The target is an inositol monophosphatase family protein from Streptomyces.

Target sequence: MDGALAGTGQAQPGHDPELAKRMGSAFAAMTNSTLYVRVSVPVTHQLAQVAAGRMDLHWQFDNVRSHAAGVLLVQEAGGVVTDIEGKPWELAGESYLAAAPGVHAAALEVLSAWAVG

Starting minibinder: GRREIFEEAVDMLEELFPRLSKRLSKSRLRELFELFLKDFFREFEDDPDYEDAARALRRLIRQLR

The two are predicted to dock like this:
């Protein structure tokens, strides 16, 4: 993973300090495990970058339903999308990890280790 | 700028089109790209330059049959 290009969107945690802490912990863990982490919008653009192979992984703790088309684009391009616990992606989910197939398992381990915290 | 983000989105969809058309019919692929574009521009709908860029991208997607 140390050569991977990672991205996440700017999420509004809804004044939830525990969600904000979780977001910061995930960012720190990814920064330690990847070449760089990009925090940017639009999130839909990052999903296209993963699908096209220009970004290796993208994760989000919110707004799962709003990105169904981008998730499908990644899946149809051969990428893997789950929630951050590795369960199949669902519209009602609270998180997702979209990644290249060779990177997804390692990225999931990074996110899962910090998500337990 | 933002025009560069829109141009990159177009480039990525053009790059993906031949790969995805091996798996999806042309009508299904256009539907997916149109839904993707709708989500993409919803994130930028406050930008005064979005309407011109959105029209350009929609025209391109229709032409990528």
């Amino acid at each position: 993973m140390d050569g991977a290009l990672a991205g996440t969107g700017q999420a509004q945690p809804g004044h939830d300090p525990e969600l904000a802490k979780r977001m910061g912990s995930a960012f720190a863990a990814m920064t330690n495990s990847t070449l760089y982490v990009r925090v940017s919008v639009p999130v839909t653009h990052q999903l296209a970058q993963v699908a096209a192979g220009r970004m290796d992984l993208h994760w989000q703790f919110d707004n799962v339903r709003s990105h169904a088309a981008g998730v499908l684009l990644v899946q149809e391009a051969g990428g893997v999308v789950t929630d951050i616990e590795g369960k199949p992606w669902e519209l009602a989910g609270e998180s997702y990890l979209a990644a290249a197939p060779g990177v997804h398992a390692a990225a999931l381990e990074v996110l899962s280790a910090w998500a337990v915290g | 700028g933002r025009r560069e983000i829109f141009e990159e989105a177009v480039d990525m969809l053009e790059e993906l089109f031949p790969r995805l058309s091996k798996r999806l019919s042309k009508s299904r692929l256009r539907e997916l790209f149109e839904l993707f574009l709708k989500d993409f521009f919803r994130e930028f709908e406050d930008d005064p330059d979005y309407e011109d860029a959105a029209r350009a991208l929609r025209r391109l997607i229709r032409q990528l049959r």

Nothing here is measured in the lab; both the structures and the effects on binding are a model's predictions.

## Step 1: M12Q, L16W, F36M

On binder helix 1, M12 lies against target H45, A48, Q49, A52 and R54, and L16 against A51, A52 and L73. From helix 2, F36 covers target T44, A48 and L73. With all three mutated, computed binding goes down, and the starting design remains the incumbent. No reliable pose emerges. Added polarity and altered shape may suit this largely nonpolar patch poorly.

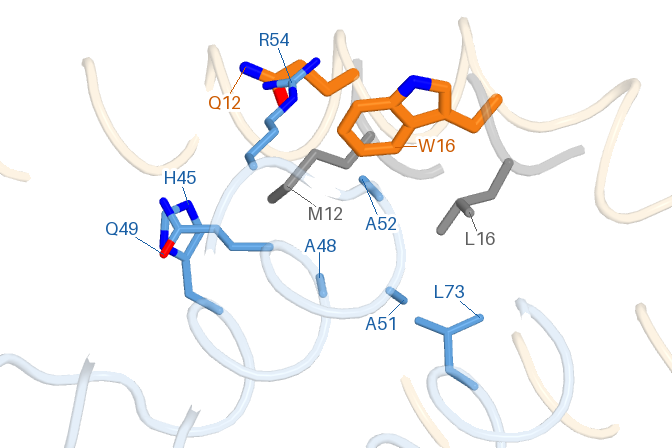
M12Q and L16W overlaid on the earlier pose, with old side chains gray, new ones orange, and target residues including A48, A52 and L73 blue. Each close-up shows one of several predicted models, with close polar atoms joined by dashes; the text goes by what most predictions agree on, which may be fewer bonds.

## Step 2: A9I, L35A, D39E

These three binder residues only graze the target: A9 at H45, L35 at A69, and D39 at T44 and S66 through A69. Predicted affinity increases greatly, making this the incumbent. I9 now rests on target H45, while A35 stays marginal. E39 meets target H67 and A69 and hydrogen-bonds to the backbone of A68, A69 and G70. The longer side chains plausibly close gaps, though no single mutation can take the credit.

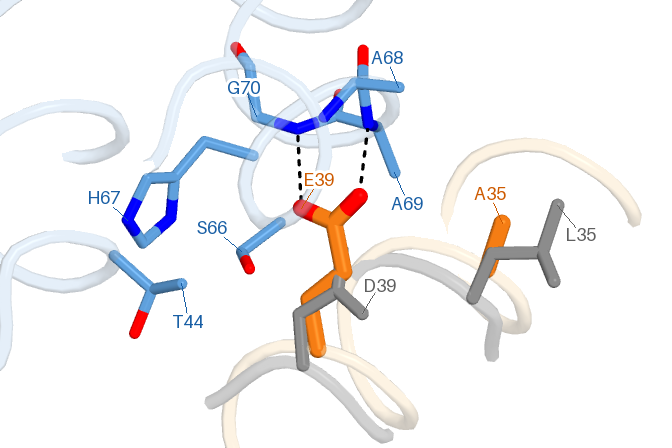
D39E and L35A beside target T44 and S66 through G70.

## Step 3: M12Q, R28L, F36Y

Binder M12 touches target A48, Q49, A52 and R54, R28 has no steady partner, and F36 now covers target T44, A48, A69, G70 and L73. The variant is expected to be a much weaker binder and is dropped. Its placement is uncertain, but burying an amide and a hydroxyl against alanines could be costly.

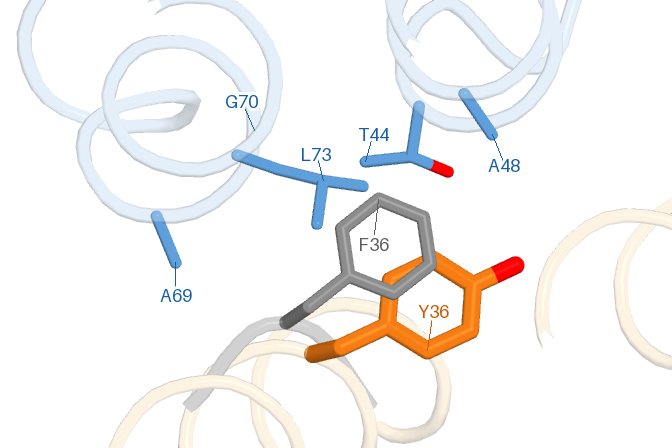
F36Y overlaid on the earlier pose, with target T44, A48, A69, G70 and L73.

## Step 4: L32V, F33T, F40L

Along binder helix 2, L32 contacts target L72, L73 and E76, F33 contacts L73, and F40 contacts P42 and T44. Shrinking all three is predicted to be harmful, so the incumbent stays. V32 loses target E76, T33 has no steady contact, and L40 keeps only target T44. Binder L16 also loses target L73. Thinner hydrophobic packing is the likely cause.

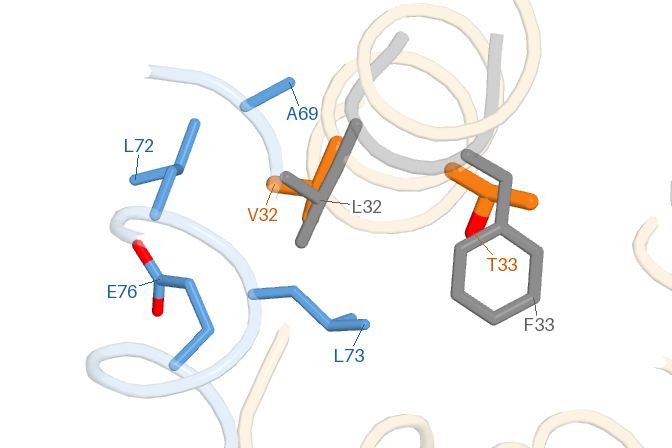
L32V and F33T beside target A69, L72, L73 and E76.

## Step 5: L16R, R28P

Binder L16 sits on target A51, A52 and L73, while R28 on helix 2 makes no lasting contact. Computed binding goes down sharply, and the pair is discarded. There is no trustworthy pose to inspect. Arginine would bring charge to a nonpolar patch and proline could distort the helix; either might suffice.

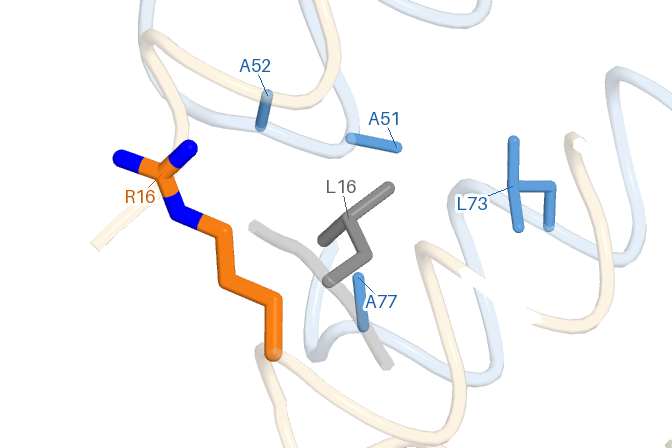
L16R overlaid on the earlier pose, with target A51, A52, L73 and A77.

## Step 6: E15D, R23K

On binder helix 1, E15 forms a salt bridge with target R54, and R23 pairs with target E76 and hydrogen-bonds to its backbone. The swaps are predicted to be harmless but are not kept. D15 and K23 preserve those interactions, and binder D11 adds a bridge to R54. Charge seems to matter more here than exact shape.

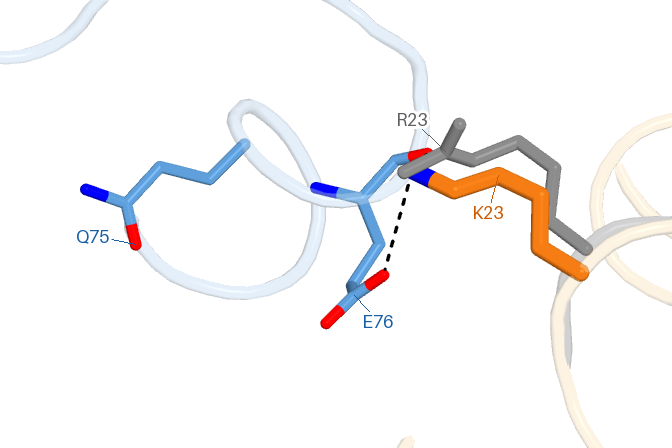
R23K beside target Q75 and E76.

## Step 7: M12L, L24M, E39D

Binder M12 lies on the target's A48 patch, loop residue L24 touches target E76, and E39 bonds to the target backbone from A68 to G70. Predicted affinity holds about level, and the incumbent stands. L12 loses target A52, M24 keeps E76, and D39 touches S66 and retains only the A69 backbone bond. Unless the other mutations compensate, glutamate's extra bonds probably do not explain step 2 by themselves.

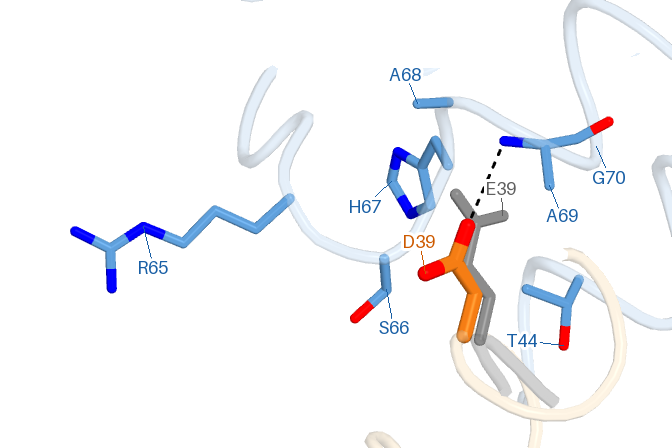
E39D beside target T44 and R65 through G70.

## Step 8: I5V

Early in binder helix 1, I5 leans on target P42 and H45. Trimming it to valine leaves computed binding essentially unchanged, and the incumbent keeps I5. V5 touches only target H45, suggesting that the P42 contact from this position is dispensable.

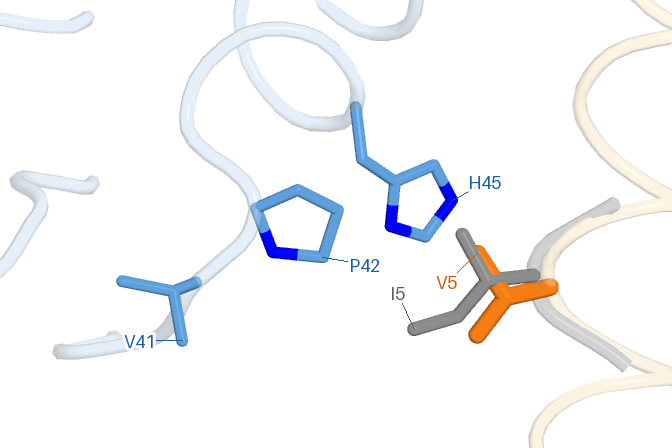
I5V beside target V41, P42 and H45.

## Step 9: I5V, F44I

The same trim now accompanies a mutation at F44 on binder helix 2, which shares target P42 with I5. Predicted affinity increases, and both mutations enter the incumbent. V5 touches target P42 and H45, and I44 keeps P42, while binder F33 loses target L73. Comparison with step 8 points to F44I, at least alongside V5. Perhaps isoleucine fits the proline better, though the contacts do not establish that.

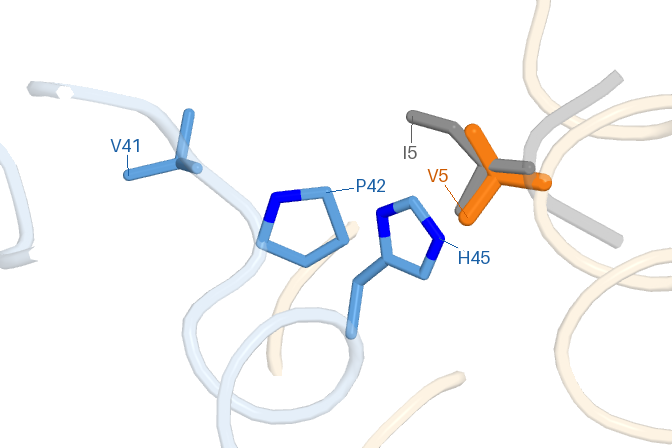
I5V with target V41, P42 and H45.

## Step 10: E15D, A35H, I44A

Binder E15 pairs with target R54, A35 skims target A69, and I44 rests on target P42. This combination is expected to be a weaker binder and is set aside. D15 keeps its bridge and H35 remains marginal, but A44 no longer reaches the target. Since E15D is tolerated in step 6, lost packing on P42 is a reasonable suspect, though H35 may contribute.

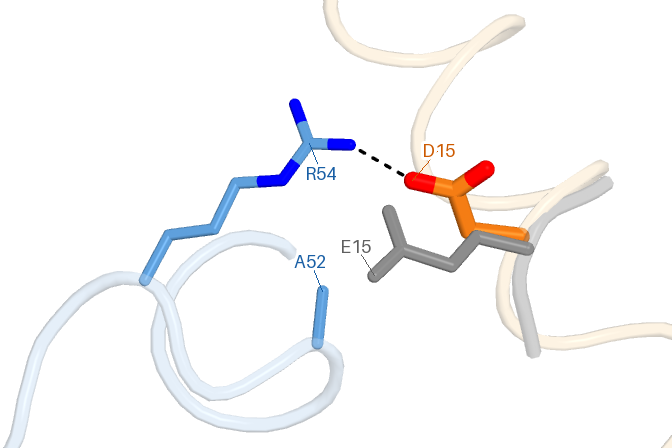
E15D beside target A52 and R54.

## Step 11: E8F, M12I, F40P

Binder E8 hydrogen-bonds to target H45, M12 covers the A48 patch, and F40 lies on target P42 and T44. Predicted affinity decreases steeply, so none is retained. The variant cannot be placed with confidence. Phenylalanine cannot make glutamate's hydrogen bond, branched isoleucine may fit poorly, and proline probably disrupts helix 2.

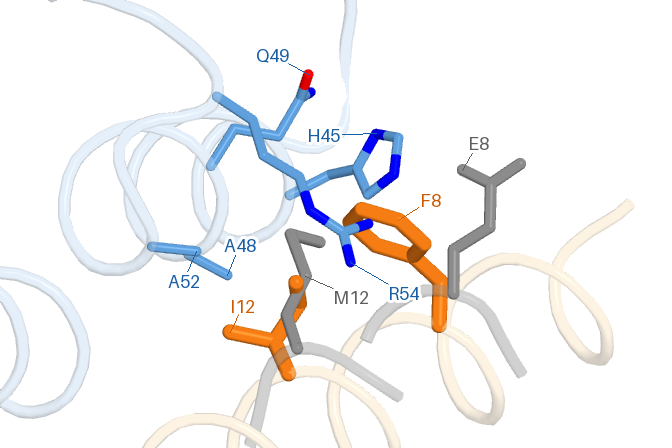
M12I and E8F with target H45, A48, Q49, A52 and R54.

## Step 12: I9H, L20N

On binder helix 1, I9 meets target H45, and L20 meets target E76 and A77. These mutations are predicted to be very harmful, leaving the incumbent in place. No dependable pose results. Making two hydrophobic contacts polar may weaken both the interface and the binder's own core.

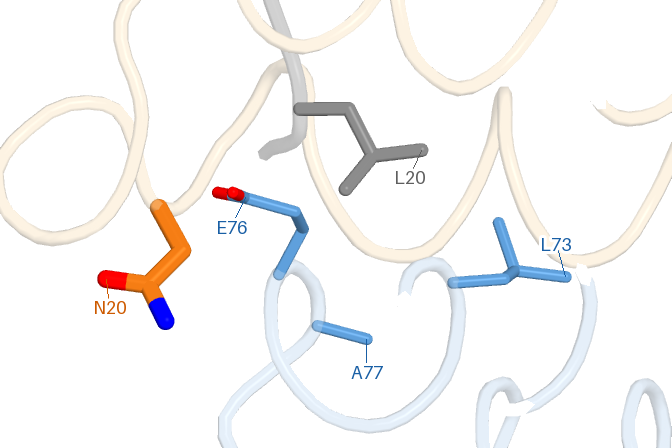
L20N overlaid on the earlier pose, with target L73, E76 and A77.

## Step 13: E15L, L16K, E43M

Binder E15 bridges to target R54, and L16 covers target A51, A52 and L73. On helix 2, E43 hydrogen-bonds to the backbone of target V43 and T44 and to the T44 side chain. Computed binding goes far down, and the variant is rejected. No clear pose is found. Removing two polar anchors while charging a hydrophobic position offers several possible causes.

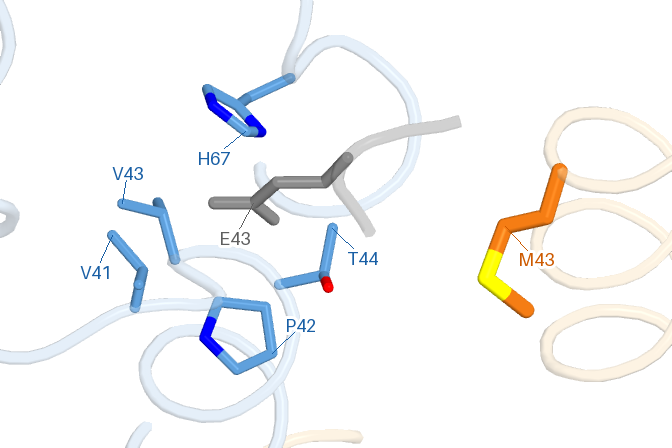
E43M overlaid on the earlier pose, with target V41 through T44 and H67.

## Step 14: A35P, E43H

Both mutations fall in binder helix 2, where A35 brushes target A69 and E43 bonds to target V43 and T44. A much weaker binder is expected, and the incumbent holds. The pose shifts: H43 lies against target H45 without the former hydrogen bonds, P35 has no steady contact, and binder V5 and E8 lose their hold on H45. The lost carboxylate, a proline kink or both could be responsible.

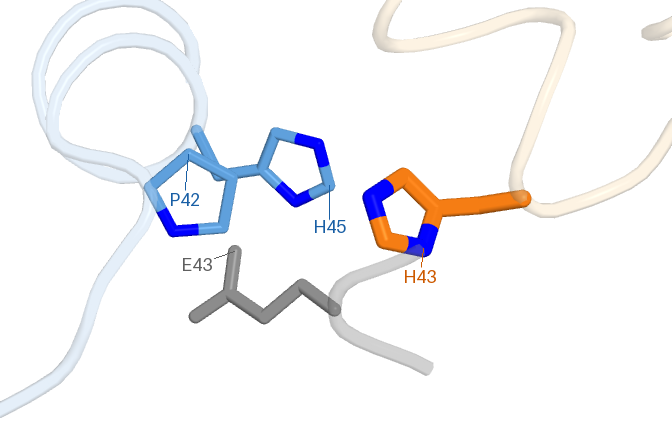
E43H near target P42 and H45, with the old binder overlaid on the new pose.

## Step 15: R3M

R3, near the start of binder helix 1, has no stable target contact. With methionine there, computed binding goes up substantially, and the mutation joins the incumbent. M3 has no steady contact either, although binder F33 regains target L73. The contacts do not explain so large a gain; an indirect effect on helix packing is possible.

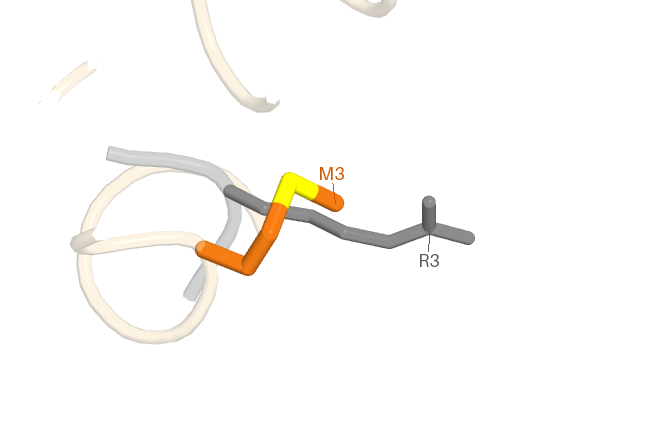
R3M, with no target residue close enough to draw.

## Step 16: Y50H

Y50, in a binder loop, only just reaches target V41 and P42. Histidine is predicted to be harmful here, so tyrosine stays. H50 makes no steady contact, binder F33 loses target L73, and binder E43 loses target H67. Tyrosine may help position helix 2.

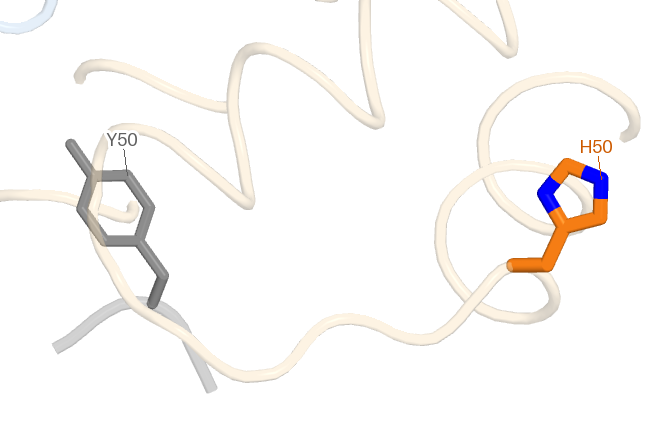
Y50H with the old binder overlaid on the new pose and no target residue close enough to draw.

## What this target wants

The best design comes from step 15 and carries R3M, I5V, A9I, L35A, D39E and F44I. It is predicted to bind far better than the start, with a confidently modelled interface.

Final sequence: GRMEVFEEIVDMLEELFPRLSKRLSKSRLRELFEAFLKEFFREIEDDPDYEDAARALRRLIRQLR

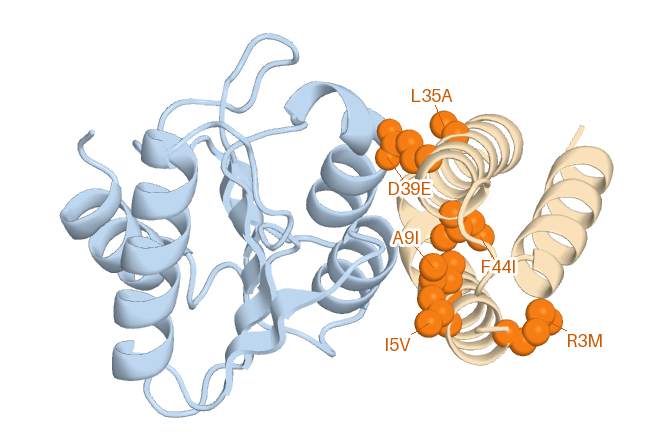
The final complex, with the target pale blue, the binder pale orange and side chains that differ from the start as orange spheres.

The predictions favor a continuous hydrophobic face across two helices. Binder M12, L16, L20, L32, F33 and F36 cover the target around A48, A52, L73 and A77, while V5, I9, F40 and I44 gather around target P42 to H45. Leucine appears acceptable at binder position 12, and isoleucine is preferred at 44.

Around that face, they favor carboxylates at binder positions 39 and 43 to meet the target backbone, an acid at 15 for target R54, and a base at 23 for target E76. Away from the main contacts, they prefer methionine to arginine at 3 and tyrosine to histidine at 50.

Judging from combined mutations, the predictions disfavor polar or charged residues in the hydrophobic face, shrinking binder positions 32, 33 and 40 together, replacing E43, and putting proline in helix 2.